# Shaping a minibinder against bacterial UMP kinase

Our starting design is a 66-residue minibinder that lays its last strand alongside a strand of the target, bacterial UMP kinase. Every structure here is computed, and every verdict on binding comes from prediction rather than measurement.

Target sequence: MSQPIYKRILLKLSGEALQGDEGFGIDPSILDRMALEVKELVEMGVEVGVVLGGGNLFRGAKLAKAGMNRVVGDHMGMLATVMNGLAMRDALHRADVNAKLMSAFQLNGICDTYNWSEAIKMLREKRVVIFSAGTGSPFSRLILQLVYVGLKLKPMSC

Starting design: DPDVEKLETVVEGDRLIIRKKSGKVLVVFPNDPDLDIINAYMKDGRVYVIFYDKVEKQLNLFIQIN

A model of the two together, with the target as the first chain:
Amino acid sequence: MSQPIYKRILLKLSGEALQGDEGFGIDPSILDRMALEVKELVEMGVEVGVVLGGGNLFRGAKLAKAGMNRVVGDHMGMLATVMNGLAMRDALHRADVNAKLMSAFQLNGICDTYNWSEAIKMLREKRVVIFSAGTGSPFSRLILQLVYVGLKLKPMSC
Amino acid sequence: DPDVEKLETVVEGDRLIIRKKSGKVLVVFPNDPDLDIINAYMKDGRVYVIFYDKVEKQLNLFIQIN
Repeated sequence: MSQPIYKRILLKLSGEALQGDEGFGIDPSILDRMALEVKELVEMGVEVGVVLGGGNLFRGAKLAKAGMNRVVGDHMGMLATVMNGLAMRDALHRADVNAKLMSAFQLNGICDTYNWSEAIKMLREKRVVIFSAGTGSPFSRLILQLVYVGLKLKPMSC
Repeated sequence: DPDVEKLETVVEGDRLIIRKKSGKVLVVFPNDPDLDIINAYMKDGRVYVIFYDKVEKQLNLFIQIN
């Protein structure tokens, strides 16, 4: 009887990994292929977490040079990661994979707010958890925390 | 084996740094005493980091896809 080598996998995908040949946006064929790869892992009994960037949808450098407030740009970048997370959750659902999206922002009606104990519970229930996060700011530490939590999610008696 | 680039692992205080031999930092983790790093490598533009969880006695895998 074959057992998976890894009980838990955390996949960090840049937003640019989703954009295909057009250099912007979300390529539906890439998205669907990634969802099928994740499905295979889940069917093997692996607990899967996903972290997505947003650079395919928003890059703030030109706007910052034109005078955009840095906090506004950081928030737009975080929202871009939520948009990619929604796309991935939909692709996973279309592939018959249970998936949840969590966000550091409270986005009522759109996705769950990040909660560490709920994320662990969902992973153990064979639900893929998608973590949305910012880039290059205090939200970057949140990404690192989510990655660390994802790698250490068996808390029997630490 | 020739398609795999071995990455450097460097512990700096409370951080575990994964970088190319050139010094380019690819990912940073908290330095967790309950996790042993088994291997870190790059293949086909993807970063793989394998941890052994000493408490749960299992392998965990981190993959970064560009």

Binder Leu59, Leu61, Ile63 and Ile65 make backbone hydrogen bonds along the target from Lys7 to Ser14, while their side chains rest on target Tyr6, Ile9, Leu11 and Leu13. A second patch meets a target helix: binder Phe29, Pro30 and Phe51 cover its Val147, Tyr148 and Leu151, and binder Asp32 and Asp34 form salt bridges with its Lys152.

Every substitution is in the binder and is made on the template, meaning the best design so far.

## Design 1

How do Gln58Asn, Asn60Arg and Gln64His affect the thermodynamic favourability of binding?

Prediction: It goes down.

In the template, these residues touch target Lys7, Leu151 and Lys12 respectively, with Asn60 hydrogen-bonding to the Leu151 backbone. The variant has no reliable pose, so its contacts cannot tell us why.

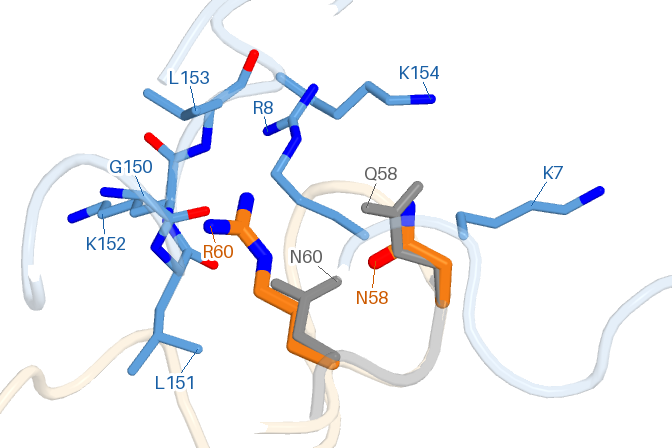
Asn60Arg and Gln58Asn laid onto the template's pose near target Lys7, Arg8 and Leu151, with old side chains gray, new ones orange and target residues blue. Throughout, dashed lines are the polar contacts of just the one model drawn; some don't hold up in repeat predictions, and the text doesn't count them.

## Design 2

What do Ile50Pro, Asn60Arg and Gln64His do to the bound state?

Prediction: It is stabilised.

Pro50 and His64 keep their predecessors' contacts with target Tyr6 and Lys12. Arg60 leaves target Leu151 for Arg8, despite their like charges. The binder shifts, losing contact with target Lys7 and Val147, but its Arg46 gains a salt bridge to target Glu37 and its Asn66 a hydrogen bond to target Ser14, which plausibly compensate. Design 1 shares two of these substitutions, so their company evidently matters. This becomes the template.

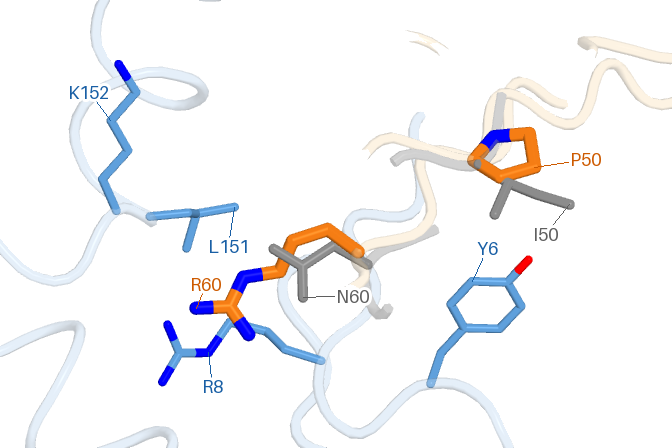
Asn60Arg and Ile50Pro near target Tyr6, Arg8 and Leu151.

## Design 3

True or false: with Glu56Gln and Arg60Lys, the binder no longer binds as well as the template.

Prediction: True, it binds less well.

Neutral Gln56 gives up the salt bridge to target Arg8, and Lys60 only grazes that residue. Binder Leu61 also slips off target Ile9. A new contact between binder Ile65 and target Met34 apparently cannot repay these losses.

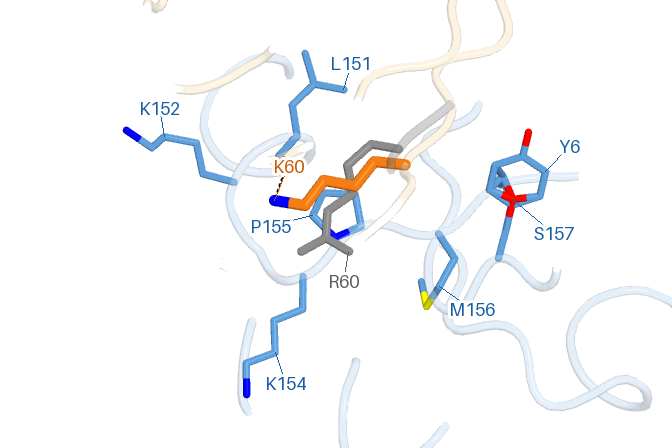
Arg60Lys near target Tyr6, Leu151 and Lys152.

## Design 4

Would the binder lose grip with Leu35Arg and Arg46Tyr?

Prediction: Yes, its grip would loosen greatly.

Leu35 lies against target Tyr148 and Lys152, where arginine could meet repulsion, and tyrosine cannot replace Arg46's charge opposite target Glu37. Either may explain why no dependable pose emerges.

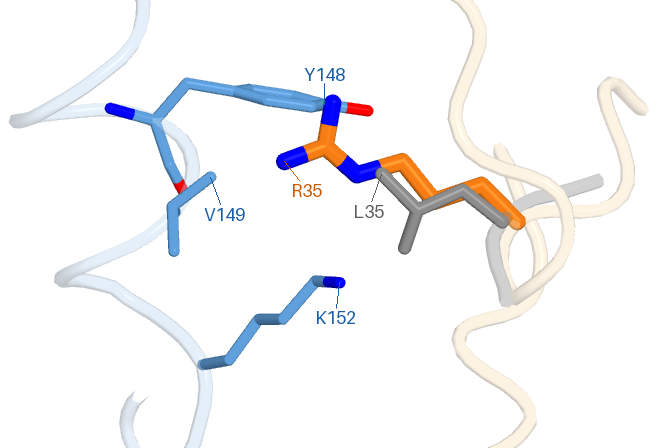
Leu35Arg laid onto the template's pose near target Tyr148 and Lys152.

## Design 5

How does the favourability of binding respond to Leu61Asn and Phe62His?

Prediction: It falls sharply.

Leu61 covers target Tyr6 and Ile9, while Phe62 covers target Leu10 and Lys12. Making both more polar probably weakens the greasy centre of the strand pairing, and the model cannot place the binder with confidence.

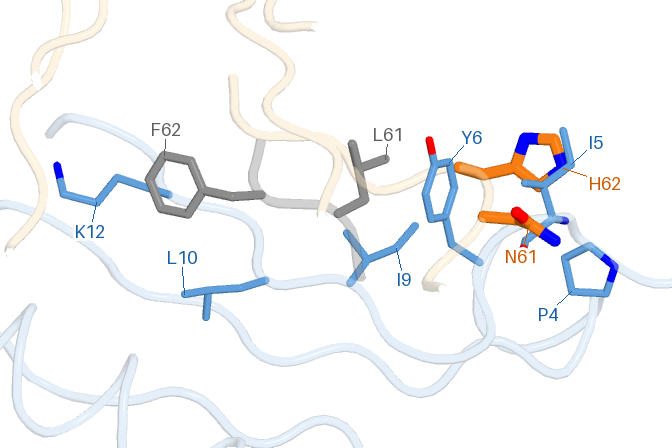
Leu61Asn and Phe62His laid onto the template's pose near target Tyr6, Ile9, Leu10 and Lys12.

## Design 6

How would you characterise the impact of Arg46Lys and His64Phe on the bound state?

Prediction: It is strongly destabilised.

Lysine keeps the charge but may lack arginine's reach toward target Glu37. Phenylalanine puts a larger, nonpolar ring beside target Lys12. With no trustworthy pose, neither explanation can be checked.

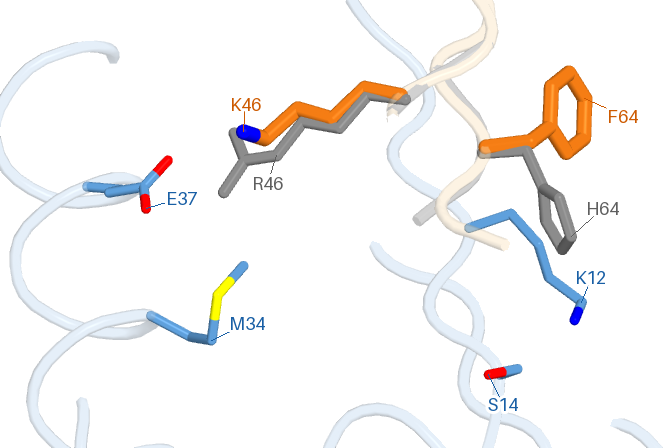
His64Phe and Arg46Lys laid onto the template's pose near target Lys12 and Glu37.

## Design 7

True or false: Glu56Ile and Asn66Tyr weaken binding.

Prediction: True, the binder holds less well.

Ile56 cannot form the salt bridge to target Arg8. Bulky Tyr66 merely brushes target Ser14 and Ala17, whereas Asn66 hydrogen-bonds to Ser14. The pose shifts, and the two lost polar links are the likely cost.

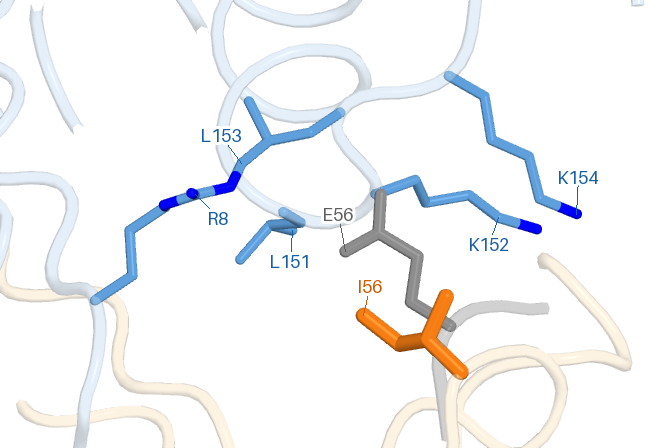
Glu56Ile near target Arg8 and Lys152.

## Design 8

Would Pro50Lys and Ile63Val loosen the binder's hold?

Prediction: Yes, considerably.

Pro50 rests on target Tyr6, and Ile63 on target Ile9 and Leu11. Lysine brings charge to one nonpolar contact and valine trims a carbon from the other. Either could matter, but the pose is too uncertain to say.

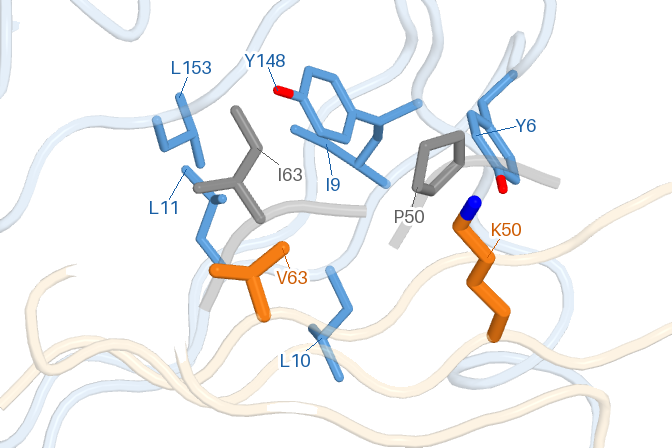
Ile63Val and Pro50Lys near target Tyr6, Ile9 and Leu11.

## Design 9

How do Asp34Glu, Phe51Val and Leu61Phe affect the favourability of binding?

Prediction: It drops steeply.

In this template Asp34 hardly reaches target Lys152 and Phe51 has no steady target contact. Suspicion falls on a ring crowding Leu61's place against target Tyr6 and Ile9, though losing Phe51 could also disturb the binder's fold. No reliable pose is found.

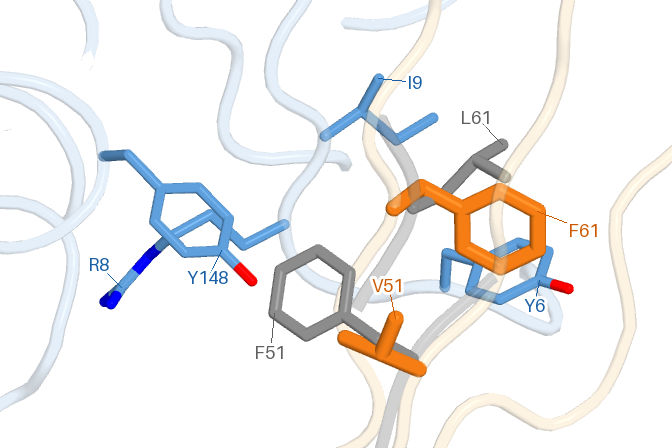
Leu61Phe and Phe51Val laid onto the template's pose near target Tyr6, Ile9 and Tyr148.

## Design 10

What happens to the bound state with Glu56Asn, Ile65Met and Asn66Gln?

Prediction: It becomes much less stable.

Asparagine removes the charge facing target Arg8, flexible methionine replaces a strand-favouring isoleucine on target Leu11 and Leu13, and glutamine lengthens the partner of target Ser14. Without a credible pose, we cannot separate their effects.

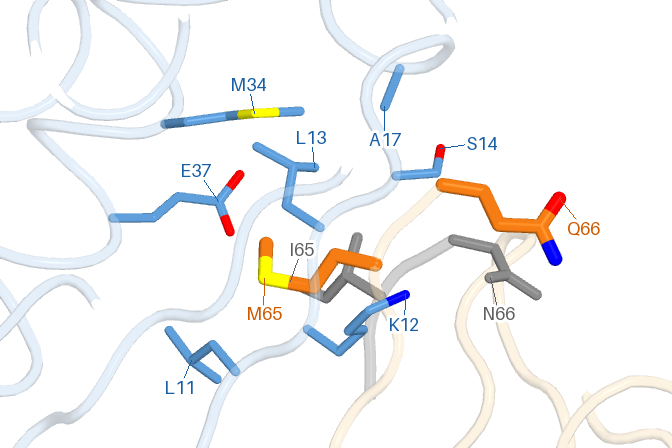
Ile65Met and Asn66Gln near target Leu11, Leu13 and Ser14.

## Design 11

True or false: with Leu61Gly and Asn66His, the binder falls short of the template.

Prediction: True, it binds far less well.

Glycine offers no side chain to target Tyr6 and Ile9 and tends to destabilise strands. Histidine may also disrupt the hydrogen bond to target Ser14. The binder's placement becomes uncertain.

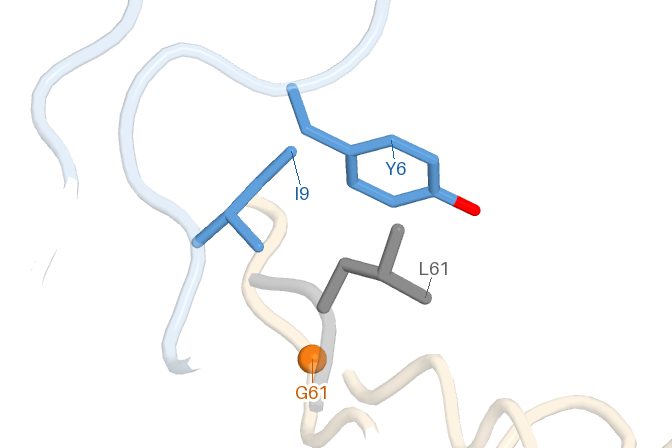
Leu61Gly laid onto the template's pose near target Tyr6 and Ile9.

## Design 12

Would a variant with Glu56Ile and Leu59Phe lose grip?

Prediction: Yes, by a wide margin.

Ile56 again forfeits the salt bridge to target Arg8. Phe59 still meets target Tyr6, but the binder moves, pulling its Pro50 off that tyrosine and its Arg60 off Arg8. The fall exceeds that of design 7, which shares Glu56Ile, suggesting that the ring fits poorly.

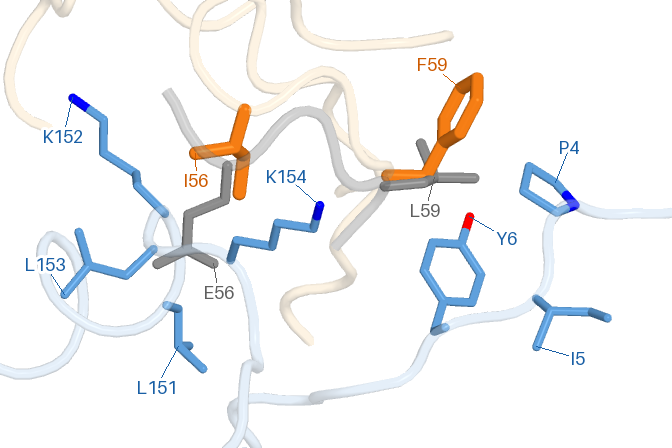
Leu59Phe and Glu56Ile near target Tyr6 and Lys152.

## Design 13

How is the favourability of binding affected by Val27Gln and Gln58Asn?

Prediction: It goes up.

Neither original residue holds a steady target contact in the template. Now the longer, polar Gln27 hydrogen-bonds to target Lys12, Asn58 settles against target Lys7, and binder Leu59 regains its backbone bond to Lys7. The extended strand pairing and new polar link seem to outweigh the lost salt bridge between binder Glu56 and target Arg8. This becomes the template.

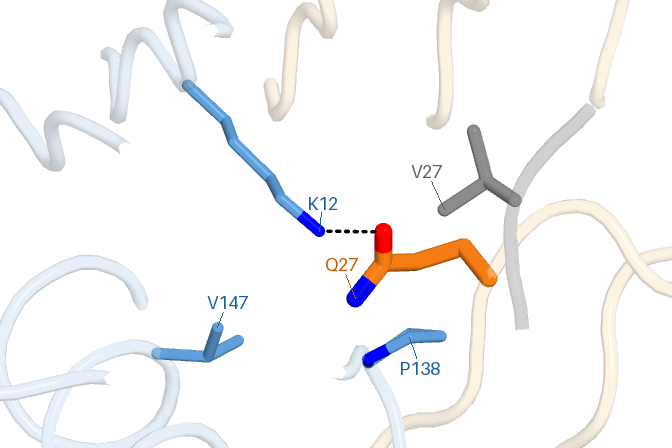
Val27Gln near target Lys12, Pro138 and Val147.

## Design 14

How do Leu35Ala and Glu56Ala alter the bound state?

Prediction: They greatly destabilise it.

In the current template, Leu35 touches target Leu151 and Glu56 pairs with target Arg124. Neither alanine keeps a steady contact. The binder shifts and also loses its newly gained links to target Lys7 and Lys12, so the damage appears to spread.

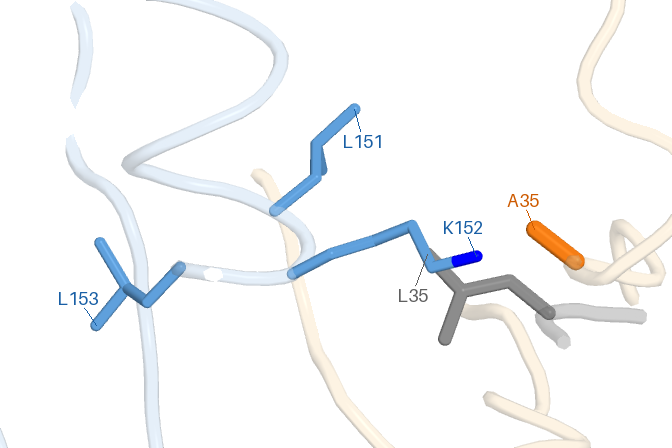
Leu35Ala near target Leu151 and Lys152.

## Design 15

True or false: Asp53Glu and Leu61Ala cost the binder affinity.

Prediction: True, it binds less well.

Position 53 only skims the target helix, before and after. Ala61 keeps its backbone bonds and its contact with target Tyr6 but cannot reach target Ile9. Binder Ile63 also loses Ile9, and binder Phe29 loses target Leu151. The strands stay paired, so thinner hydrophobic packing is the likely cause.

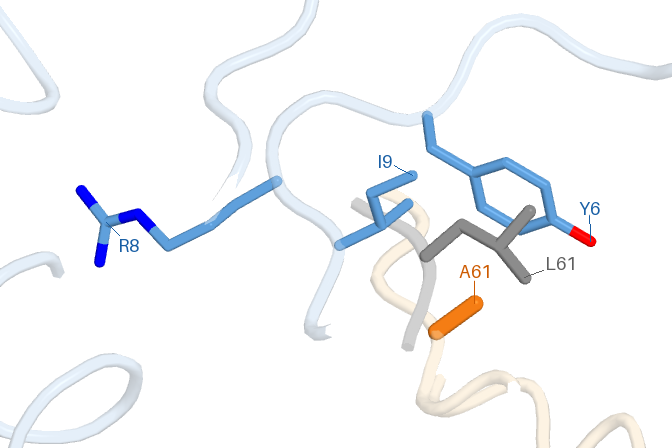
Leu61Ala near target Tyr6, Arg8 and Ile9.

## Design 16

Would the binder's grip slacken with Pro50Val, Asp53Ser and Leu59Ile?

Prediction: Yes, severely.

Pro50 and Asp53 make only glancing contacts here, whereas Leu59 rests on target Tyr6 and bonds to the backbone of target Lys7. Isoleucine's branching or the loss of proline may distort this edge, but no convincing pose is available to show it.

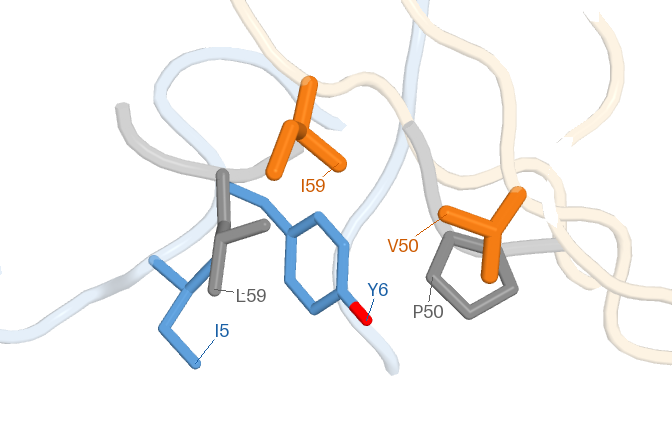
Leu59Ile and Pro50Val near target Ile5 and Tyr6.

## Design 17

What do Leu35Phe and His64Gln do to the favourability of binding?

Prediction: They raise it.

Phe35 trades leucine's contact with target Leu151 for packing against target Tyr148 and Lys152, a ring and a long side chain that suit an aromatic partner. Binder Asp32 gains a hydrogen bond to Tyr148. Gln64, the starting residue restored, touches target Lys12 more lightly than histidine, and binder Gln27 loses its bond there. The gain therefore probably comes from the helix patch, although neither substitution is tested alone. This becomes the template.

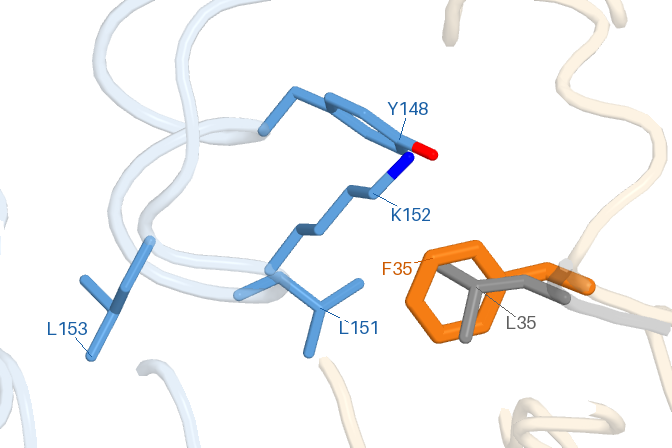
Leu35Phe near target Tyr148, Leu151 and Lys152.

## Design 18

How does the bound state fare with Asp32Ala, Leu59Gln and Arg60Gln?

Prediction: It is heavily destabilised.

Ala32 surrenders both the hydrogen bond to target Tyr148 and the salt bridge to target Lys152. Gln59 preserves leucine's contacts, but Gln60 loses the packing and backbone hydrogen bond that Arg60 makes with target Leu151 in this template. Binder Pro30, Asp34 and Phe35 lose helix contacts as the patch slides toward target Phe139 and Arg141, apparently a poorer site.

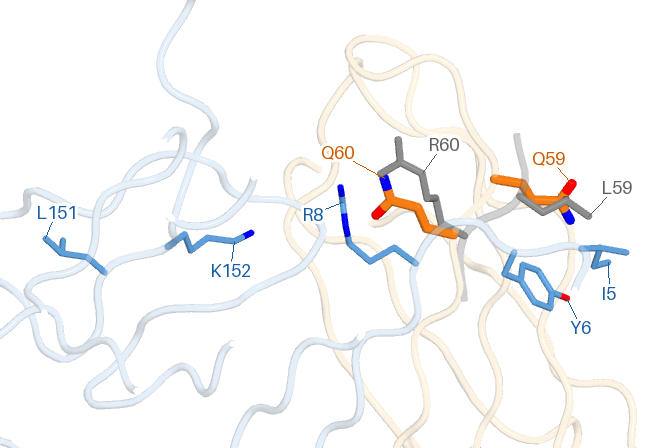
Leu59Gln and Arg60Gln near target Tyr6, Arg8 and Leu151.

## Design 19

True or false: with Arg46Met and Leu61Tyr, the binder no longer matches the template.

Prediction: True, it binds much more weakly.

Methionine cannot form the salt bridge to target Glu37, and tyrosine may be too bulky for the space beside target Tyr6 and Ile9. No reliable pose remains to distinguish these possibilities.

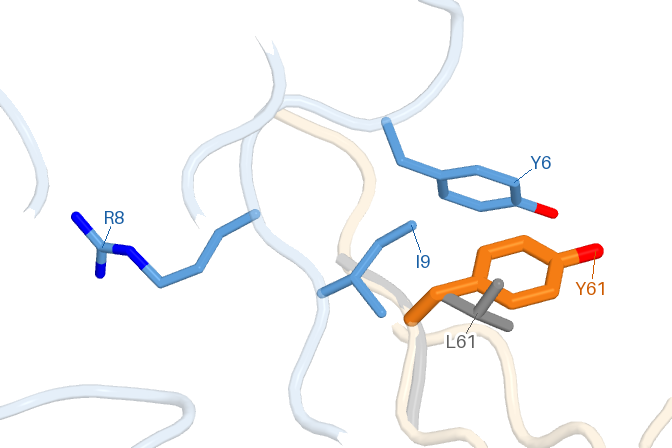
Leu61Tyr laid onto the template's pose near target Tyr6, Arg8 and Ile9.

## What this target wants

The best overall is design 17, with a confidently modelled interface and predicted binding far better than the start. It carries Val27Gln, Leu35Phe, Ile50Pro, Gln58Asn and Asn60Arg.

Final design: DPDVEKLETVVEGDRLIIRKKSGKVLQVFPNDPDFDIINAYMKDGRVYVPFYDKVEKNLRLFIQIN

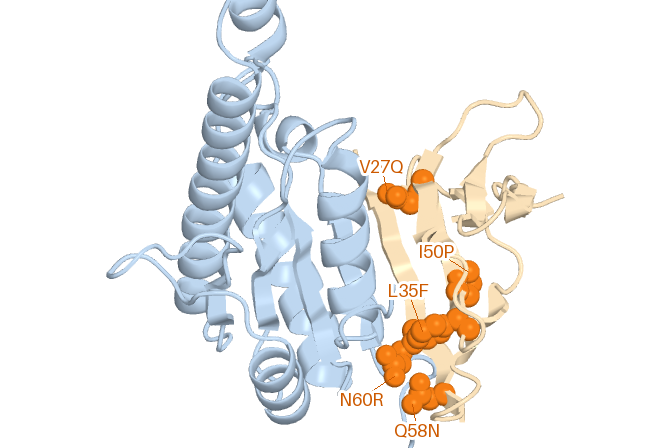
The final complex, target pale blue and binder pale orange, with side chains that differ from the start as orange spheres.

The predictions favour a binder strand paired with the target from Lys7 to Ser14. Binder Leu59, Leu61, Ile63 and Ile65 supply medium-sized aliphatic side chains for target Tyr6, Ile9, Leu11 and Leu13, while binder Phe62 covers target Leu10, Lys12 and Val147. Every design replacing Leu61 fares worse, whether the newcomer is smaller, polar or aromatic.

At the target helix, they favour nonpolar packing from binder Pro30, Phe35 and Phe51 around Tyr148 and Leu151, with acidic Asp32 and Asp34 facing target Lys152. Binder Arg60 reaches the backbone of target Leu151, and binder Arg46 pairs with target Glu37, where no design using lysine, methionine or tyrosine keeps a reliable pose.

Because substitutions always come in groups, each preference is an inference. Taken together, the predictions argue against resizing the strand's hydrophobic side chains, putting a tiny or positive residue at binder position 35, or stripping the charge from binder positions 32, 46 and 56.